# Interface chemistry of a minibinder against a Haloplanus protein

A valine, lying on a β-strand between two glutamates, marked the site addressed on the carboxypeptidase regulatory-like domain-containing protein from Haloplanus. An 87-residue minibinder was modelled against this strand, its neighbours and the C-terminal end of the target chain. All structures and binding outcomes were computed, and none was checked by experiment.

Target sequence: MRRRRLLALLGSLSLAGCTGGPGDPITSLAVNKDDTAHTVAARVVRDEQVVIEGTVTVDAEGVAELGTTPWRAGRYRVTARVDGEPALDETVRAEEWFNQLDVVVDADGSVELNRARAA

Starting binder sequence: GMKVRLVKLEDGAKRIIVLLKKEELERAEEIAEEVEKLIKENFPEFYKYMILNGKGNPIKLDEKGYISVNPALNAEEIFEKLKEELQ

Computed backbone of the complex, before any changes:
Amino acid sequence: MRRRRLLALLGSLSLAGCTGGPGDPITSLAVNKDDTAHTVAARVVRDEQVVIEGTVTVDAEGVAELGTTPWRAGRYRVTARVDGEPALDETVRAEEWFNQLDVVVDADGSVELNRARAA
Amino acid sequence: GMKVRLVKLEDGAKRIIVLLKKEELERAEEIAEEVEKLIKENFPEFYKYMILNGKGNPIKLDEKGYISVNPALNAEEIFEKLKEELQ
Repeated sequence: MRRRRLLALLGSLSLAGCTGGPGDPITSLAVNKDDTAHTVAARVVRDEQVVIEGTVTVDAEGVAELGTTPWRAGRYRVTARVDGEPALDETVRAEEWFNQLDVVVDADGSVELNRARAA
Repeated sequence: GMKVRLVKLEDGAKRIIVLLKKEELERAEEIAEEVEKLIKENFPEFYKYMILNGKGNPIKLDEKGYISVNPALNAEEIFEKLKEELQ
């Protein structure tokens, strides 16, 4: 018993199913609807601060996490490269809470940003 | 056909994503209702908890052709059930 851990208390609070409100973090996923694997490198800048930066290889018809960040109102610029090529550069201004910011590779190879709220 | 994926996030939370094929997009609302029905019928206490505690509907149909499910604490059970029924 040499270490005191606050993680269990904080962890249980974050895992207790208290989702669906402004306290929830934004999650950014790479969603690959294409039939081949893709490497997605994405960067989310909020008001000049990098808040999410991640690179994942996503299997065909797969999903992987790019990152998370606490919710905050602001201007979000999302850039992404797919297999090394620039594929997405979009800016959205968010004044109301949201919790999903996904980079979607469609079956035709096009790349889109999805901003949404999910419980 | 459609694919069901379990995503484990760094903070320990989990998400279930149902990926729809092009041919399934015309039925996306029907499929989302089927997912909701499966969850209500097989996990009624979970569904009731999400709605009654102000968390909202755990199932959302996204315009980009996937369905997001917040499984809360029942992730493995919900994931396996959805895989059985949909995949």

Each design was made by editing the parent, meaning the best design up to that point.

## The strands facing target Val63

The first edit, Leu19Gly, removed a side chain on the binder's second strand that rested against target Glu61, Gly62 and Val63. The model suggested that it left affinity far lower than before. The binder could no longer be placed reliably, probably because glycine both gives up a fitted nonpolar contact and makes a strand more flexible.

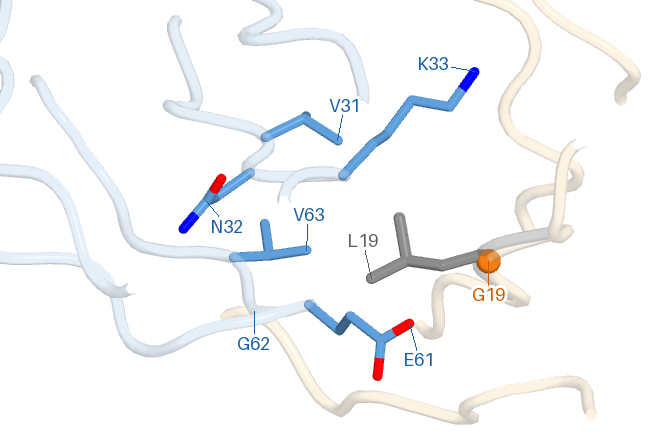
Leu19Gly is overlaid on the parent's pose, with the old side chain in gray, the new residue in orange and target residues, including Glu61, Gly62 and Val63, in blue. These views use one predicted model apiece and draw its polar contacts as dashes; the text follows the consensus of the predictions, so the two can differ.

Val7Ser altered the binder's first strand, where valine touched target Val63. The binder bearing it was predicted to hold the target far less well than the parent. No dependable pose emerged, which suggested that a small hydroxyl group could not replace the hydrophobic contact between two valines.

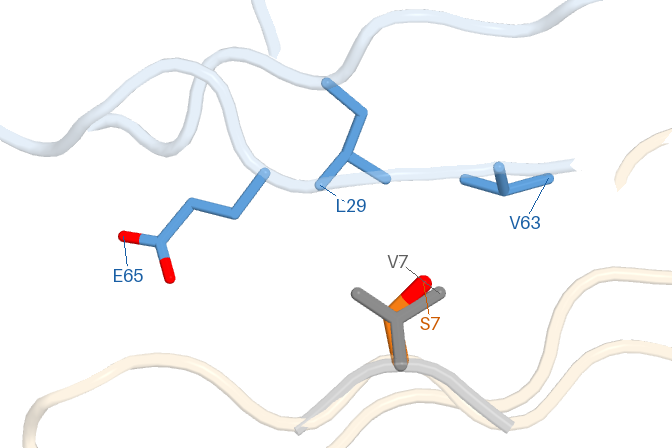
Val7Ser is overlaid on the parent's pose beside target Leu29, Val63 and Glu65.

Leu19Ala put a methyl group where the binder's leucine had covered target Glu61 to Val63. After this edit, the binder was expected to show a large loss in affinity. Its placement was uncertain, and alanine was presumably too short to reach the surface that leucine had covered.

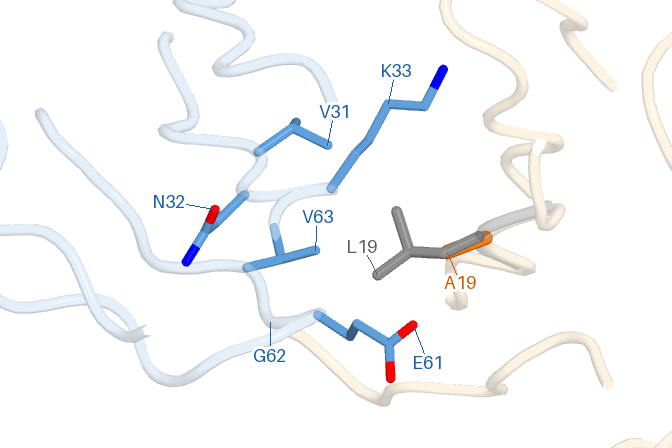
Leu19Ala is superimposed on the parent's pose near target Glu61, Gly62 and Val63.

Asp11Pro and Leu19Lys were made together, the former in a binder loop that grazed target Pro25 and the latter opposite target Glu61 to Val63. As a result, much of the predicted affinity was lost, and no trustworthy pose remained. Lysine may have brought charge into a sheltered contact, or proline may have distorted the loop, but the effects could not be separated.

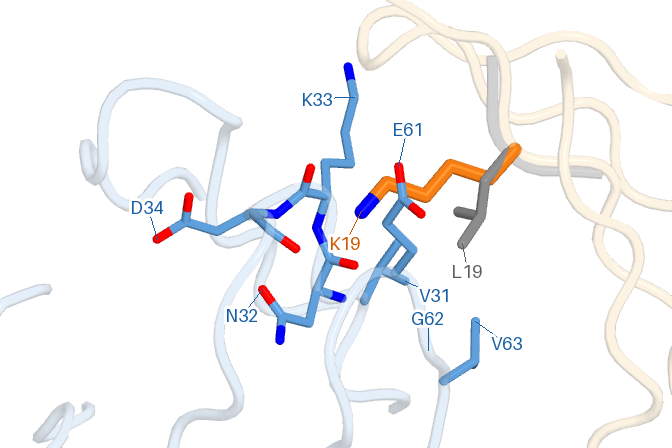
Leu19Lys is overlaid on the parent's pose near target Lys33, Glu61 and Val63.

Leu19Val kept a hydrophobic binder residue opposite target Glu61 to Val63 but shortened it. The design was likely a poorer binder than the parent, though the decline was less severe than with glycine or alanine. Its pose was also unresolved. Valine suits a strand but may have lacked leucine's reach, and the starting design remained the parent.

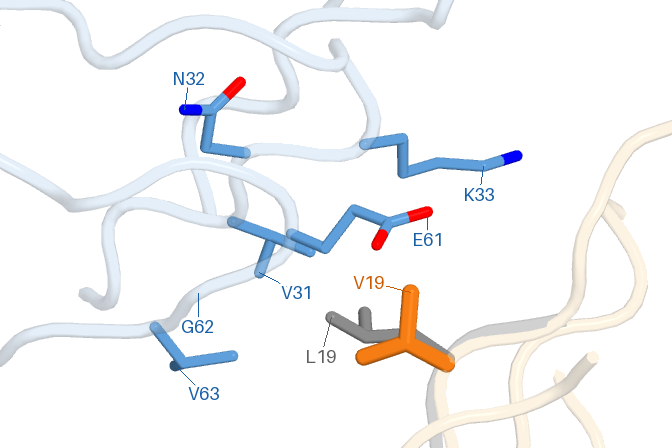
Leu19Val is laid onto the parent's pose beside target Glu61, Gly62 and Val63.

## The loop at target Glu65 and the second strand

Glu10Lys reversed the charge of a binder loop residue whose backbone hydrogen-bonded to target Glu65, with the two carboxylates close together. The model suggested that affinity was now far higher than before. Lysine kept the backbone bond and lay against Glu65, so relief of charge repulsion was a likely cause. Elsewhere, binder Met50, Asp62 and Asn70 gained contacts with target Ala119, Asn114 and Ala118, respectively, while binder Lys60 left target Arg117. This design became the parent.

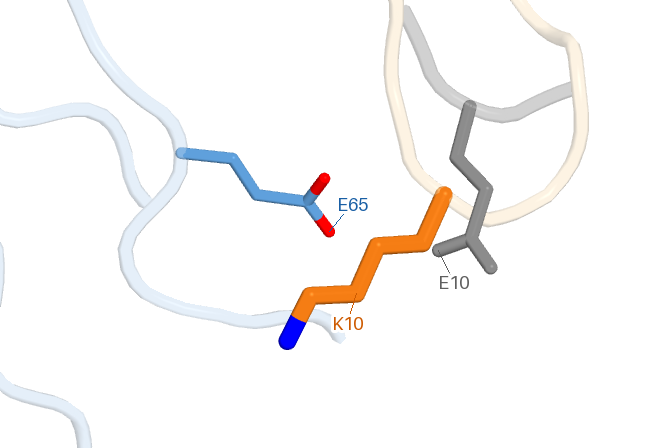
Glu10Lys is shown beside target Glu65.

Leu19Ala was then made in the new parent, where the leucine contacted target Glu61. The resulting binder was predicted to attach far more weakly than the parent. It again lacked a reliable pose, implying that the altered loop could not compensate for the missing leucine.

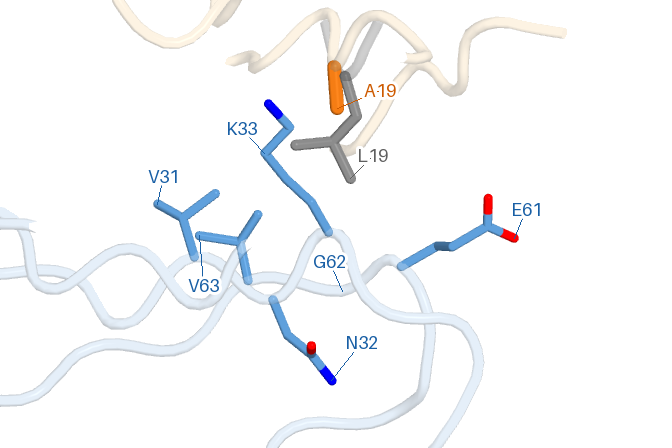
Leu19Ala is overlaid on this parent's pose near target Glu61, Gly62 and Val63.

Ile17Thr changed a second-strand binder residue that bridged target Leu29 and Val63. A large loss in affinity was predicted after this edit, and the complex could not be modelled with confidence. Threonine shares isoleucine's β-branching, so its smaller size and polar hydroxyl were the likelier problems between two aliphatic partners.

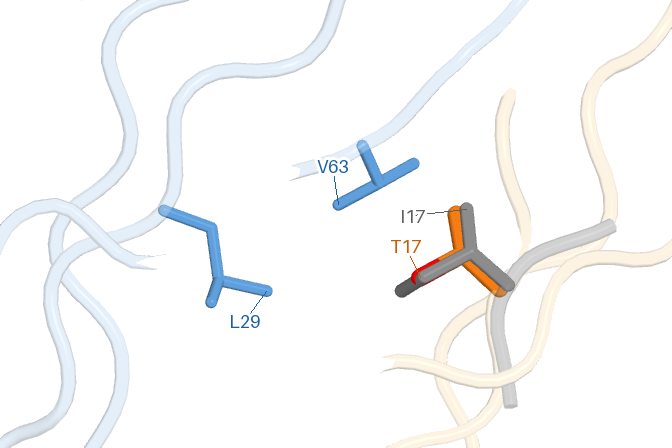
Ile17Thr is shown with target Leu29 and Val63.

## The fourth strand at target Gln100

Ser68Asp replaced a serine on the binder's fourth strand that hydrogen-bonded to target Gln100. As a result, computed affinity fell. Aspartate touched target Gln100 and Ala118 without that bond, and binder Asn70 lost its hydrogen bond to the Ala118 backbone. Partly shielding a carboxylate from water, with no compensating partner, was probably costly.

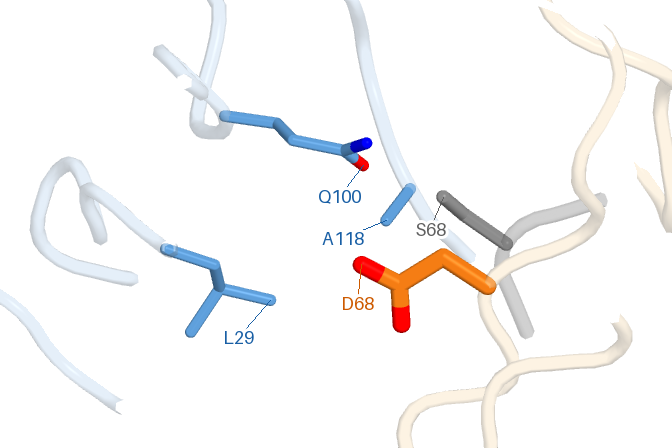
Ser68Asp is shown among target Leu29, Gln100 and Ala118.

Ser68Ile exchanged the same serine, with its bond to target Gln100, for a branched hydrocarbon. This was likely a better binder than the parent, and the edit was carried forward. Isoleucine lay against target Gln100 and Ala118 in a shifted pose, where binder Tyr66 gained packing against target Asp102 and Asn114, and binder Asn70 hydrogen-bonded to target Asp24. Since aspartate and isoleucine reached the same partners with opposite outcomes, the position appeared to favor nonpolar bulk.

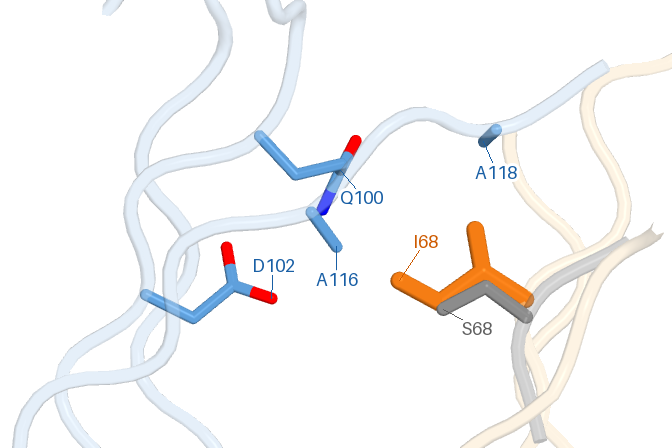
Ser68Ile is shown with target Gln100, Asp102, Ala116 and Ala118.

## The rim and the target's C-terminal end

Lys21Asn neutralized a binder loop residue that formed a salt bridge with target Glu61. The model suggested that affinity stayed about where it was, and the parent was retained. Asparagine made no persistent target contact. The bridge had probably contributed little, as is common for ion pairs exposed to water.

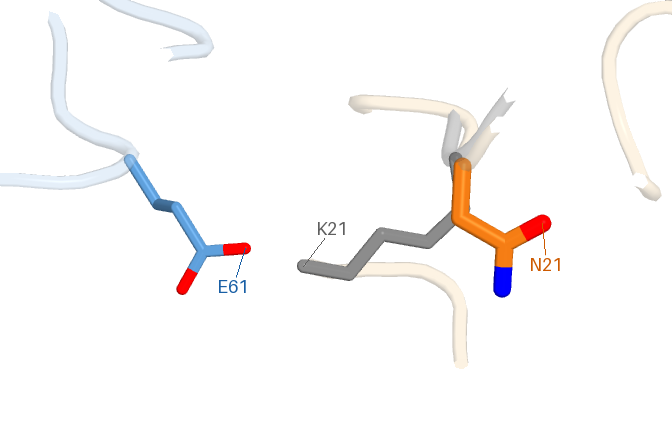
Lys21Asn is shown beside target Glu61.

Pro58Lys changed a binder loop residue with no lasting target contact. The binder bearing it was predicted to hold about as well as the parent, and the edit was not kept. Lysine likewise found no partner, although the pose moved and binder Asn70 lost its bond to target Asp24. That bond therefore seemed dispensable.

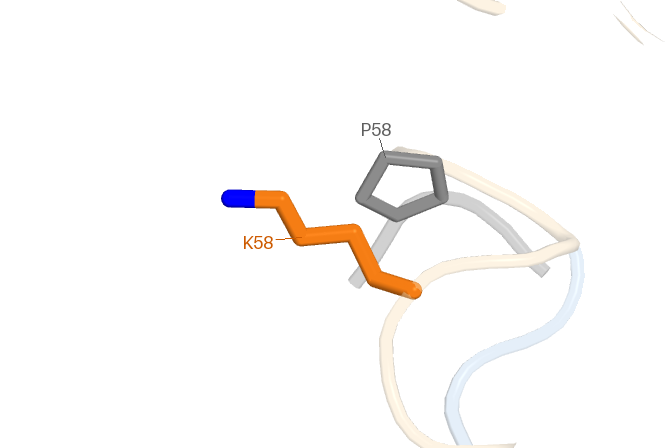
Pro58Lys is shown with the parent laid onto the new pose and no target residue near enough to draw.

Lys8Ile altered a first-strand binder residue that only brushed target Glu65. After this edit, the binder was expected to lose affinity relative to the parent. Isoleucine was just as marginal to Glu65. In a shifted pose, binder Lys3 and Lys60 gained contacts with target Glu61 and Ala118, respectively, while the bond from binder Asn70 to target Asp24 disappeared. These contacts did not readily explain the decline.

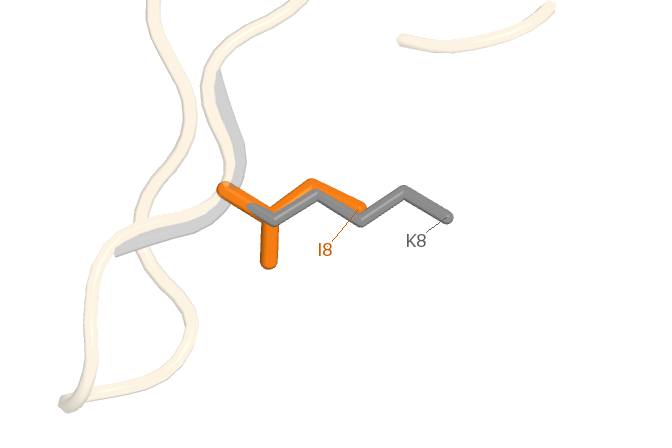
Lys8Ile is shown with no target residue close enough to include.

Ile51Glu, in the binder's second helix, was combined with Lys60Ser, in its third strand; neither original residue touched the target consistently in the parent. As a result, predicted affinity rose, and both edits passed into the next parent. Glu51 made no regular contact, whereas Ser60 settled against target Ala118. The pose shifted, with binder Asn57 forming a main-chain hydrogen bond to the backbone of target Ala119 and binder Lys3 meeting target Glu61. Binder Lys64 and Asn70 lost contacts with target Asn114 and Asp24, respectively. The smaller serine may have let the target's tail approach, but neither edit was tested alone.

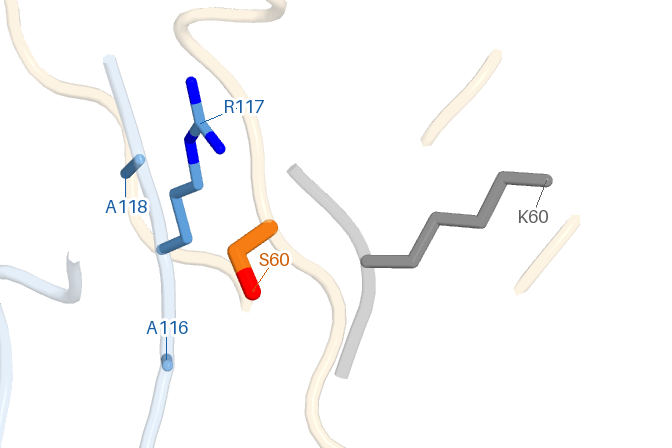
Lys60Ser is shown beside target Ala116, Arg117 and Ala118.

## The target strand from Glu61 to Glu65

Leu19His placed an imidazole ring where the binder's leucine met target Glu61 and Val63. The design was likely a far poorer binder than the parent, and it yielded no credible pose. Bulk alone was apparently insufficient, since histidine is similar to leucine in size but flatter and more polar.

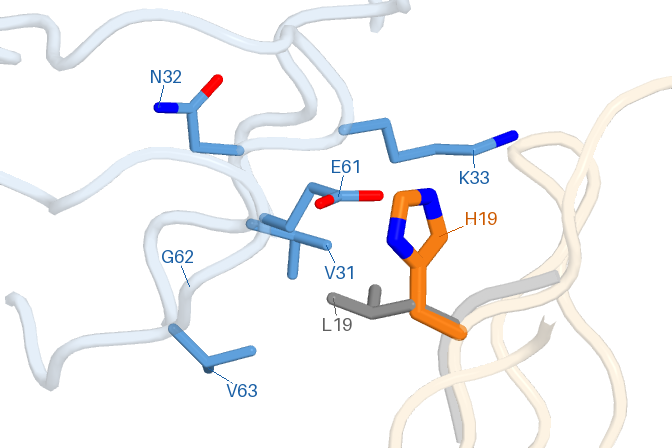
Leu19His is overlaid on the parent's pose near target Glu61, Gly62 and Val63.

Lys10Ala shortened the binder residue that lay against target Glu65 and hydrogen-bonded to it through the backbone. The model suggested that affinity was essentially unchanged, and the parent was kept. Alanine preserved the backbone bond but not the side-chain contact, and binder Leu19 lost touch with target Val63. The earlier benefit of Glu10Lys thus probably came from removing a negative charge more than from adding a positive one.

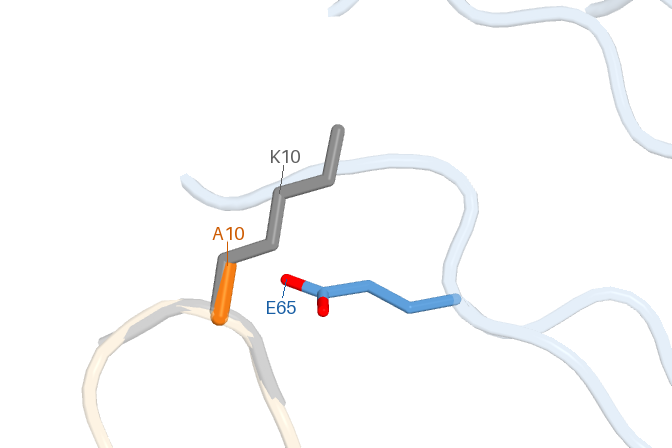
Lys10Ala is shown beside target Glu65.

## The interface as a whole

The best design overall carried Glu10Lys, Ile51Glu, Lys60Ser and Ser68Ile. It was predicted to bind far better than the starting design, and its interface was modelled with confidence.

Final binder sequence: GMKVRLVKLKDGAKRIIVLLKKEELERAEEIAEEVEKLIKENFPEFYKYMELNGKGNPISLDEKGYIIVNPALNAEEIFEKLKEELQ

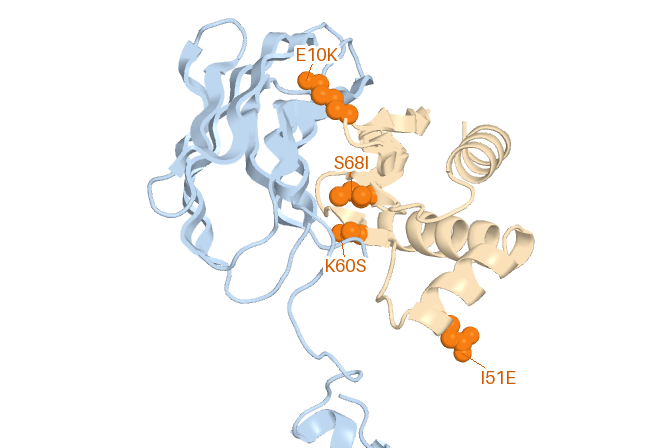
The final complex is shown with the target in pale blue, the binder in pale orange and the side chains that differ from the start as orange spheres.

The predictions favored, above all, an aliphatic cluster of binder Val7, Ile17 and Leu19 around target Val63, extending to target Leu29 and Glu61. Leucine outperformed every replacement tried at position 19. At binder position 10, lysine and alanine served about equally, each keeping the backbone bond to target Glu65. Toward the target's tail, the predictions favored isoleucine at binder position 68 and, as a pair, Glu51 and Ser60. Binder Tyr66 contacted target Val31, Asp102, Val104 and Asn114, and binder Lys64 formed a salt bridge with target Glu112, but neither was edited, so their importance remained untested.

Binder positions 21 and 58 tolerated the edits tried, whereas position 8 favored lysine over isoleucine for no evident reason. By these predictions, a binder should avoid smaller or more polar side chains in the cluster around target Val63, an acidic residue beside target Glu65, and a carboxylate against target Gln100 and Ala118.